Q: A tryptophan juts from a loop at this site on a Flavobacteriaceae aminotransferase. The target's sequence is: MNIKTDFNKYYFEINENGKTICKLTSDSNAIGKINYLGDSIEFKTKDKWWEKFQYSIIKNSETIGSINFNWLLDSIITINQKGLEKKYILKINSFKQEFNLYDDNKIHLLKYKKTKGNFSVFEISCEIIKQPEELIDLNELIIYTYYPAFLIMHGTLINQLNGGG

The starting minibinder, 71 residues long, is: MTEAEKREEEHLLRMSVILMGYVILFGNDEPDLDGMYRALRAQLMRIASPGIDVDAIVATVRAAFEKEAAQ

This is the structural model for those sequences.
């Protein structure tokens, strides 16, 4: 899996074996949009200022999860599907230029690592450390967990930190 | 400024500074760490309210980055 990222366009695309499987299609400041296999996936920030570090994950107009950040900007991703709640934590190692995804049993699932590029246009490898046993599609998991990494690296959260005043 | 307002500002400033640090570190293969901490401190000096201990915030964020670098 290879992710091409362009901060100048507020853009990323996820590629598998040289084929684009989905891309971020929205430039709006509060909404990220991705179409994947006929599903519409949206990431929307909460309306209230004390909730600005919270995003809703919306699939086909249904809220299925959330993204929250702690003060170290670990991303806590919660997905609720068919009555089952699954939690993941995405941790940054900025010195190694990587993000690491764990489940709520602390099992390492995915590694996102910068492979080449400059400050604003670069490529990320997604390495599968352990195949998830959950019912969630792997590509959907990558969509839900790369978006918070993109928010951090793009610096989108800086506007929300400063916009509370 | 109340003590509650001060603590909330310190929390938000800490998150802003650690985020700026992540952006710098992730964007550079060979970052100038001393330069980074100077830039983060300078930004805090520009935006922090009077009475905020900027050096304490930088020290807290520096400790977090040093722990991360050791992993």
């Amino acid at each position: 899996m290879n992710i091409k990222t362009d901060f100048n366009k507020y853009y990323f695309e996820i590629n598998e074996n040289g084929k684009t499987i989905c891309k971020l299609t929205s430039d709006s400041n509060a909404i990220g949009k991705i179409n994947y296999l006929g599903d519409s996936i949206e990431f929307k920030t909460k309306d209230k200022w004390w909730e600005k570090f919270q995003y809703s994950i919306i699939k086909n107009s249904e809220t299925i999860g959330s993204i929250n950040f702690n003060w170290l900007l670990d991303s806590i991703i919660t997905i609720n599907q068919k009555g089952l709640e699954k939690k993941y934590i995405l941790k940054i190692n900025s010195f190694k230029q990587e993000f690491n995804l764990y489940d709520d049993n602390k099992i390492h699932l995915l590694k996102y690592k910068k492979t080449k590029g400059n400050f604003s246009v670069f490529e990320i490898s997604c390495e599968i450390i352990k195949q998830p046993e959950e019912l969630i599609d792997l590509n959907e998991l990558i969509i839900y967990t790369y978006y918070p990494a993109f928010l951090i690296m793009h610096g989108t959260l800086i506007n929300q930190l400063n916009g509370g005043g | 400024m109340t003590e509650a307002e001060k603590r909330e500002e310190e929390h938000l400033l800490r998150m802003s500074v650690i985020l700026m640090g992540y952006v710098i570190l992730f964007g550079n293969d060979e970052p100038d760490l001393d330069g980074m901490y100077r830039a983060l401190r300078a930004q805090l000096m520009r935006i922090a309210s009077p009475g905020i201990d900027v050096d304490a915030i930088v020290a807290t964020v520096r400790a977090a980055f040093e722990k991360e670098a050791a992993q």

How is each variant judged?

A: Against the baseline, meaning the best design so far. All structures and outcomes here are computed predictions, with nothing measured in a lab.

Q: The binder's loop residue Asp29 hydrogen-bonds to target Gln97. Is glutamine in place of Asp29 affinity-enhancing, affinity-reducing or neutral?

A: Affinity-reducing, as predicted. Glutamine keeps that bond, but binder Phe26 loses its backbone bond to target Lys114. A negative charge near that lysine may help.

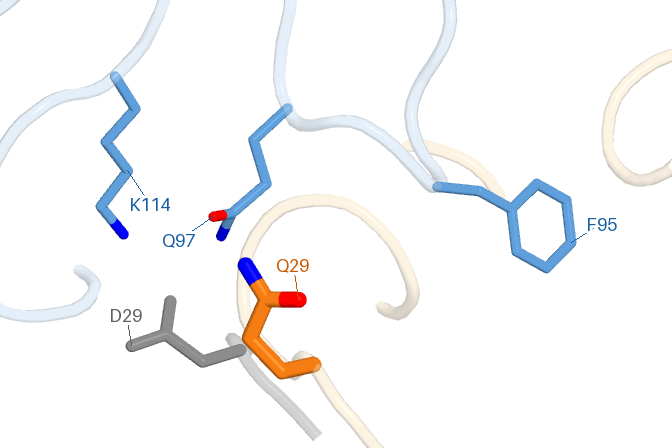
Glutamine (orange) in place of Asp29 (gray), with target Phe95, Gln97 and Lys114 in blue. The close-ups each come from a single predicted structure, whose polar contacts are dashed; the text follows the consensus of the predictions, so the two can differ.

Q: Glu68, in binder helix 3, rests against target Asn93 and Phe95 and hydrogen-bonds to Ser94. How does asparagine in its place stack up against the baseline?

A: Behind it on predicted binding. Asparagine trades those contacts for a bond to target Ile92's backbone, probably lacking glutamate's reach.

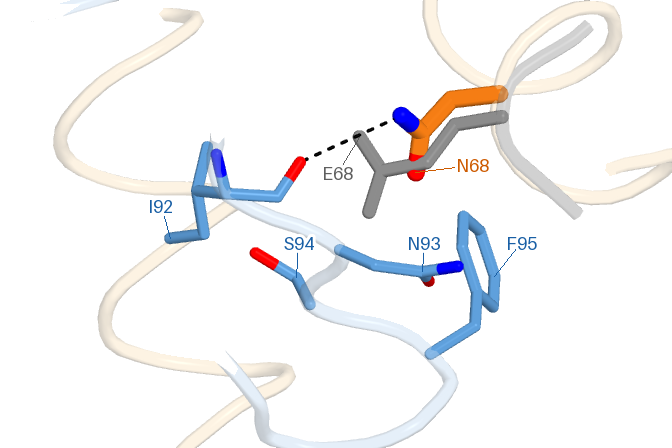
Asparagine in place of Glu68, with target Ile92, Asn93, Ser94 and Phe95.

Q: Leu19, in binder helix 1, nestles among target Leu73, Ile152, Leu157 and Ile158. With valine in its place, is binding tightened or loosened?

A: Loosened, by the look of the prediction. Valine retains only Leu73 and Ile158, apparently too short to span this hydrophobic patch.

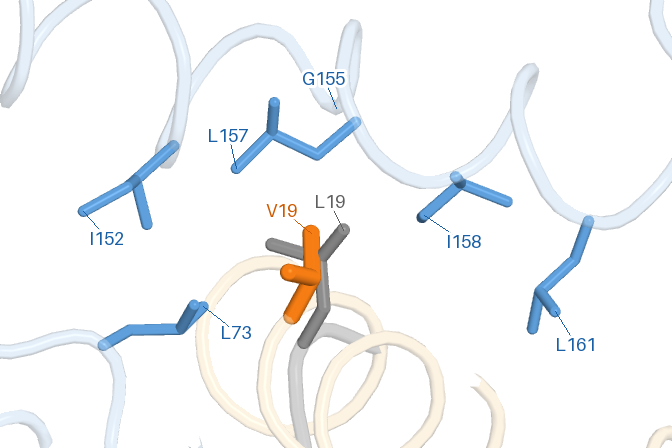
Valine in place of Leu19, with target Leu73, Ile152, Leu157 and Ile158.

Q: Further along helix 1, Leu25 lies against target Ser94 and Phe95. Tighter or looser with tyrosine in its place?

A: Much looser, it is predicted, and the binder cannot be placed reliably. The ring may not fit where leucine does.

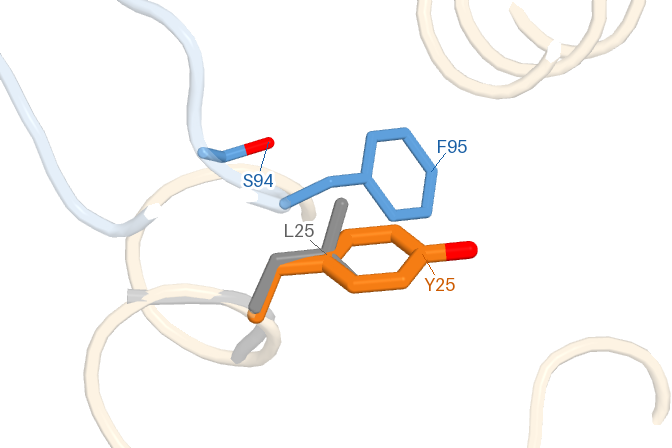
Tyrosine in place of Leu25, with target Ser94 and Phe95.

Q: I only have budget for variants that improve binding. His11, in helix 1, just grazes target Trp71. Does methionine in its place qualify?

A: It doesn't; predicted binding falls sharply, leaving no dependable complex. Histidine's faint contact doesn't explain so large a loss.

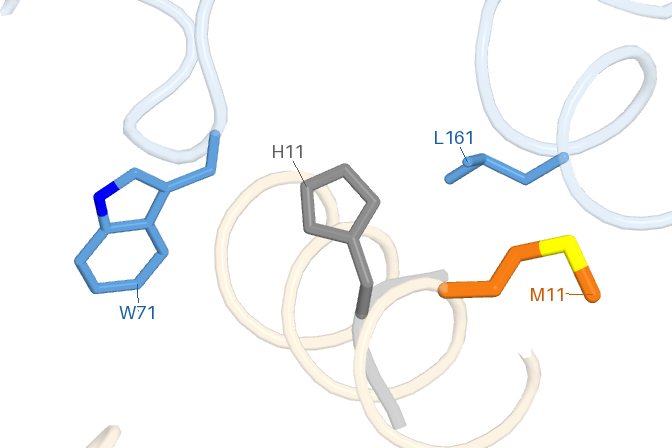
Methionine in place of His11, overlaid on the earlier design's pose, with target Trp71 and Leu161.

Q: How would you categorise phenylalanine in place of that same His11, beside target Trp71?

A: Strongly affinity-reducing in the prediction, again with uncertain placement. Both hydrophobic replacements fare badly, so histidine's polarity may matter.

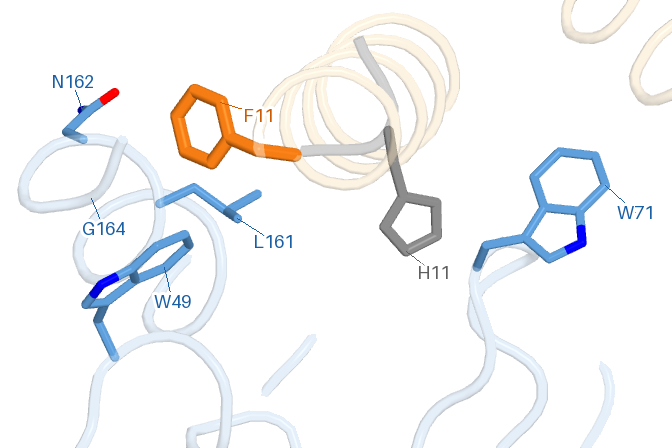
Phenylalanine in place of His11, with target Trp49, Trp71, Leu161 and Asn162.

Q: Met15, in helix 1, touches target Phe53, Trp71 and Leu161. How does valine in its place compare with the baseline?

A: It trails in computed affinity. Only the Phe53 contact survives, suggesting that a short, branched side chain cannot bridge these residues.

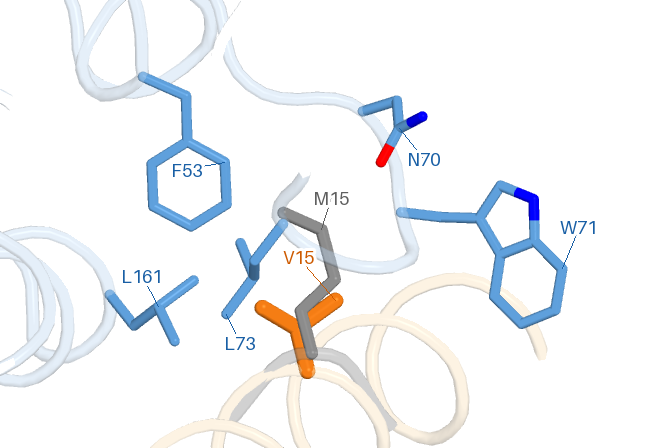
Valine in place of Met15, with target Phe53, Trp71 and Leu161.

Q: Met20, on the same helix, only brushes target Ile158. Does tyrosine in its place tighten or loosen binding?

A: Seemingly neither, as modelled, so methionine stays. Tyrosine settles against Ile158, but binder Phe26 loses target Ile124; gains and losses may cancel.

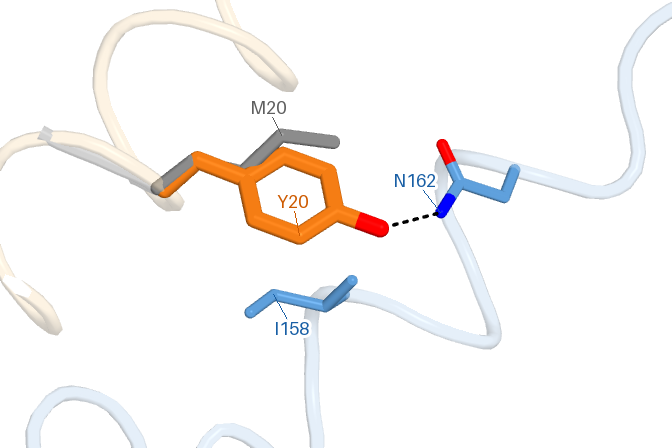
Tyrosine in place of Met20, with target Ile158 and Asn162.

Q: Phe65, in helix 3, meets target Phe95. Tighter or looser with valine in place of Phe65?

A: Far looser is the prediction, with no trustworthy arrangement of the chains. Valine probably cannot replace the broad contact between aromatic rings.

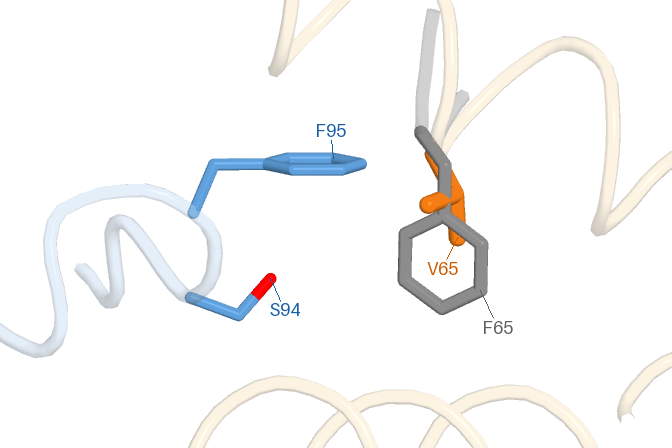
Valine in place of Phe65, with target Ser94 and Phe95.

Q: Val23, in helix 1, touches target Phe119. Does lysine in its place qualify for my budget?

A: It qualifies; predicted binding goes up, and this becomes the baseline. Lysine keeps Phe119 and reaches target Gly155, while binder Leu25 gains a backbone bond to target Gln97. Its extra length may be what helps.

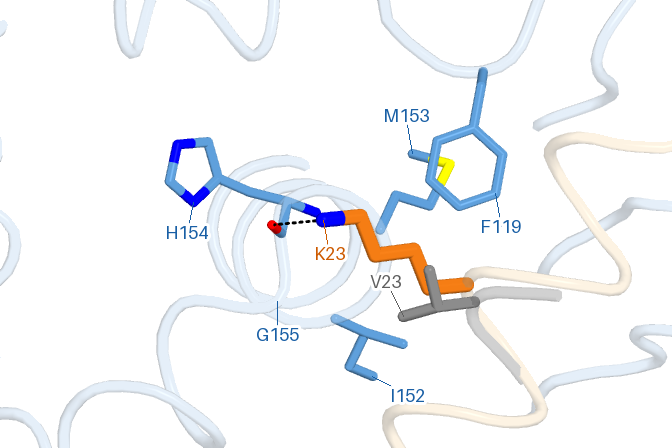
Lysine in place of Val23, with target Phe119, His154 and Gly155.

Q: With Lys23 carried forward, binder Leu25 contacts target Ser94, Phe95 and Gln97. Which category fits glycine in place of Leu25?

A: Strongly affinity-reducing, by prediction, with no convincing bound position. Glycine removes the packing side chain and may also destabilise the helix.

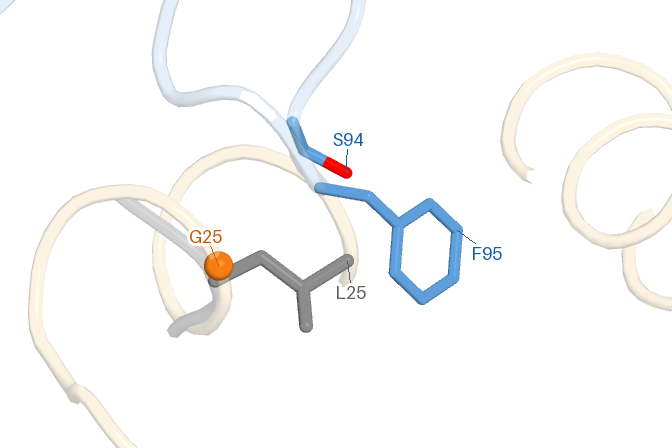
Glycine in place of Leu25, with target Ser94 and Phe95.

Q: Back to Leu19, amid target Leu73, Ile152, Leu157 and Ile158. How does phenylalanine in its place stack up?

A: Far behind the baseline in expected binding, and its docking is uncertain. Given valine's result, this patch seems to suit leucine's size and shape.

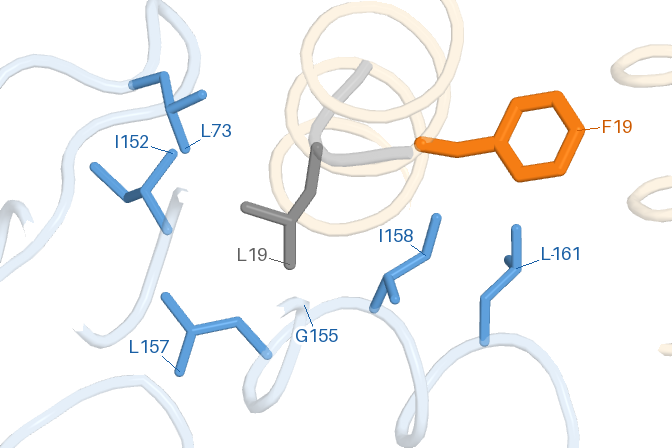
Phenylalanine in place of Leu19, with target Leu73, Ile152, Leu157 and Ile158.

Q: Tyr22, in helix 1, hydrogen-bonds to target Leu72's backbone and lies against Leu72, Leu73, Ile92 and Ser94. With arginine in its place, is binding tightened or loosened?

A: Greatly tightened, going by the prediction, so Arg22 joins the baseline. It keeps the backbone bond and the Ile92 and Ser94 contacts, exchanges packing against the leucines for target Ile152, and hydrogen-bonds to Ser94. Binder Glu68 gives up its bond to that serine's side chain and gains a backbone bond with target Asn93. Arginine's long stem and multiple donors plausibly let it bridge both target loops.

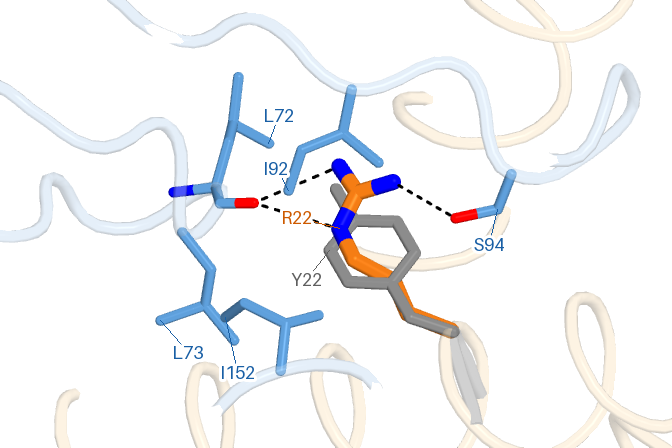
Arginine in place of Tyr22, with target Leu72, Leu73, Ile92, Ser94 and Ile152.

Q: Gln43, in binder helix 2, skims target Asn162. Tighter or looser with glutamate in its place?

A: Neither, really, in the prediction, so glutamine stays. Glutamate makes no lasting target contact, probably lying too far out to matter.

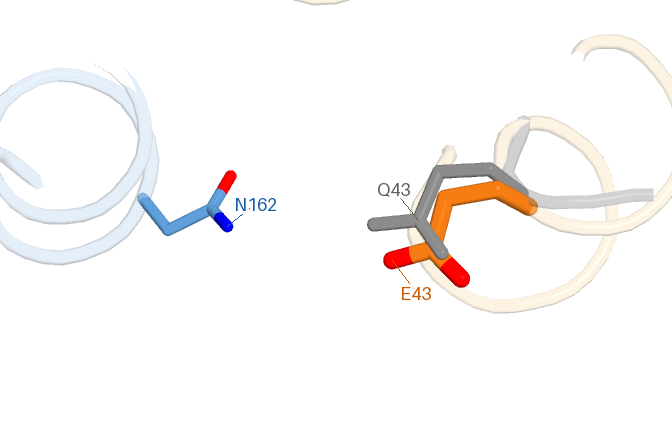
Glutamate in place of Gln43, with target Asn162.

Q: Binder Met15 now touches target Phe53 and Trp71. Does leucine in its place earn a share of my budget?

A: It doesn't; computed binding goes down. Leucine keeps both contacts and adds target Leu73, though binder Leu19 loses target Gly155. The contacts don't clearly explain the drop, but methionine's unbranched flexibility may fit better than leucine or valine.

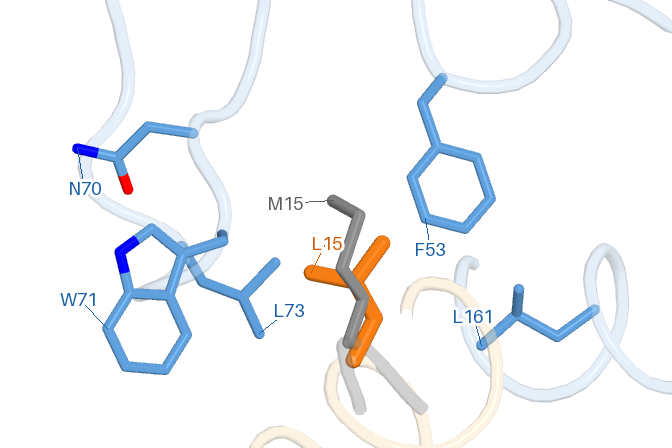
Leucine in place of Met15, with target Phe53, Trp71 and Leu73.

Q: Ile47, in helix 2, hardly reaches target Asn162. How would you categorise threonine in its place?

A: Affinity-neutral, as modelled, and not carried forward. Threonine finds no consistent partner on the target, suggesting another peripheral position.

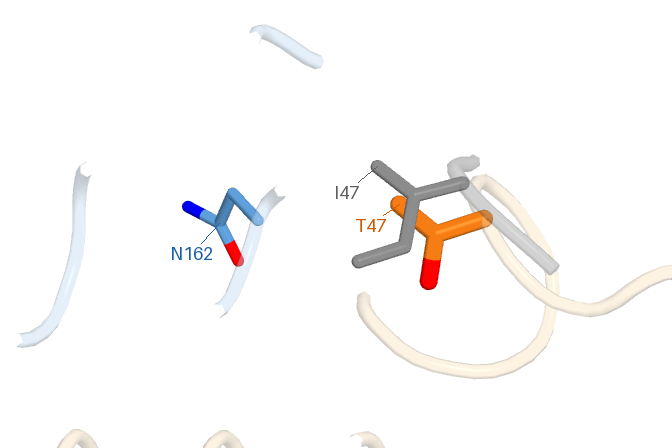
Threonine in place of Ile47, with target Asn162.

Q: Binder Leu25 still sits against target Ser94 and Phe95, its backbone bonded to Gln97. How does isoleucine in its place stack up?

A: Behind the baseline on predicted binding. The packing remains, but the Gln97 bond goes, as does a bond the baseline makes from binder Lys23 to target His154's backbone. Branching nearer the main chain may shift the helix.

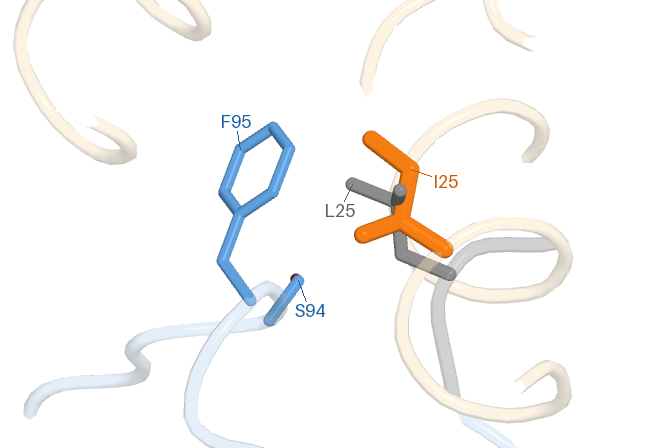
Isoleucine in place of Leu25, with target Ser94 and Phe95.

Q: Which design comes out best overall?

A: The one with lysine in place of Val23 and arginine in place of Tyr22, predicted to bind far better than the start: MTEAEKREEEHLLRMSVILMGRKILFGNDEPDLDGMYRALRAQLMRIASPGIDVDAIVATVRAAFEKEAAQ

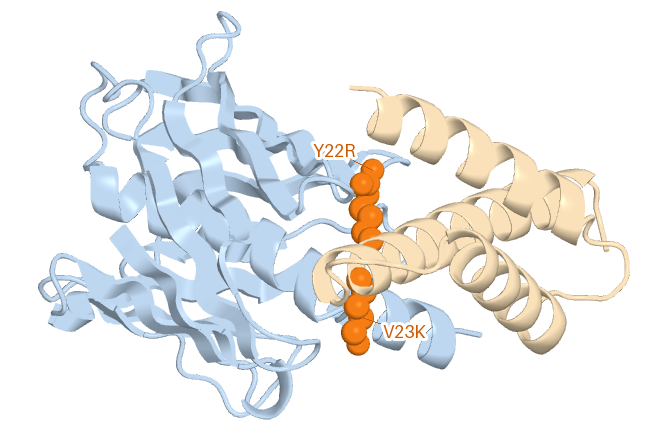
The final complex, with the target pale blue, the binder pale orange, and binder Arg22 and Lys23 as orange spheres.

Q: So what does this target want from a binder?

A: The predictions favor a closely fitted hydrophobic face on helix 1, joined by long, positively charged side chains. That means flexible Met15 against target Phe53 and Trp71, Leu19 in the patch around target Leu73 and Ile158, and Leu25 beside target Phe95. Arg22 links target Leu72 and Ser94, while Lys23 reaches target His154's backbone. Binder Ile18 and Phe26 also pack broadly, though no substitution tests them.

Elsewhere on the binder, the predictions favor aromatic Phe65 against target Phe95, acidic Asp29 near target Gln97 and Lys114, and Glu68 reaching target Asn93 and Ser94. Binder positions 20, 43 and 47 tolerate the substitutions tried, without gain. The changes to avoid are hydrophobic replacements at 11, branched side chains at 15, resizing at 19, reshaping or removing the side chain at 25, neutral amides at 29 and 68, and losing the ring at 65.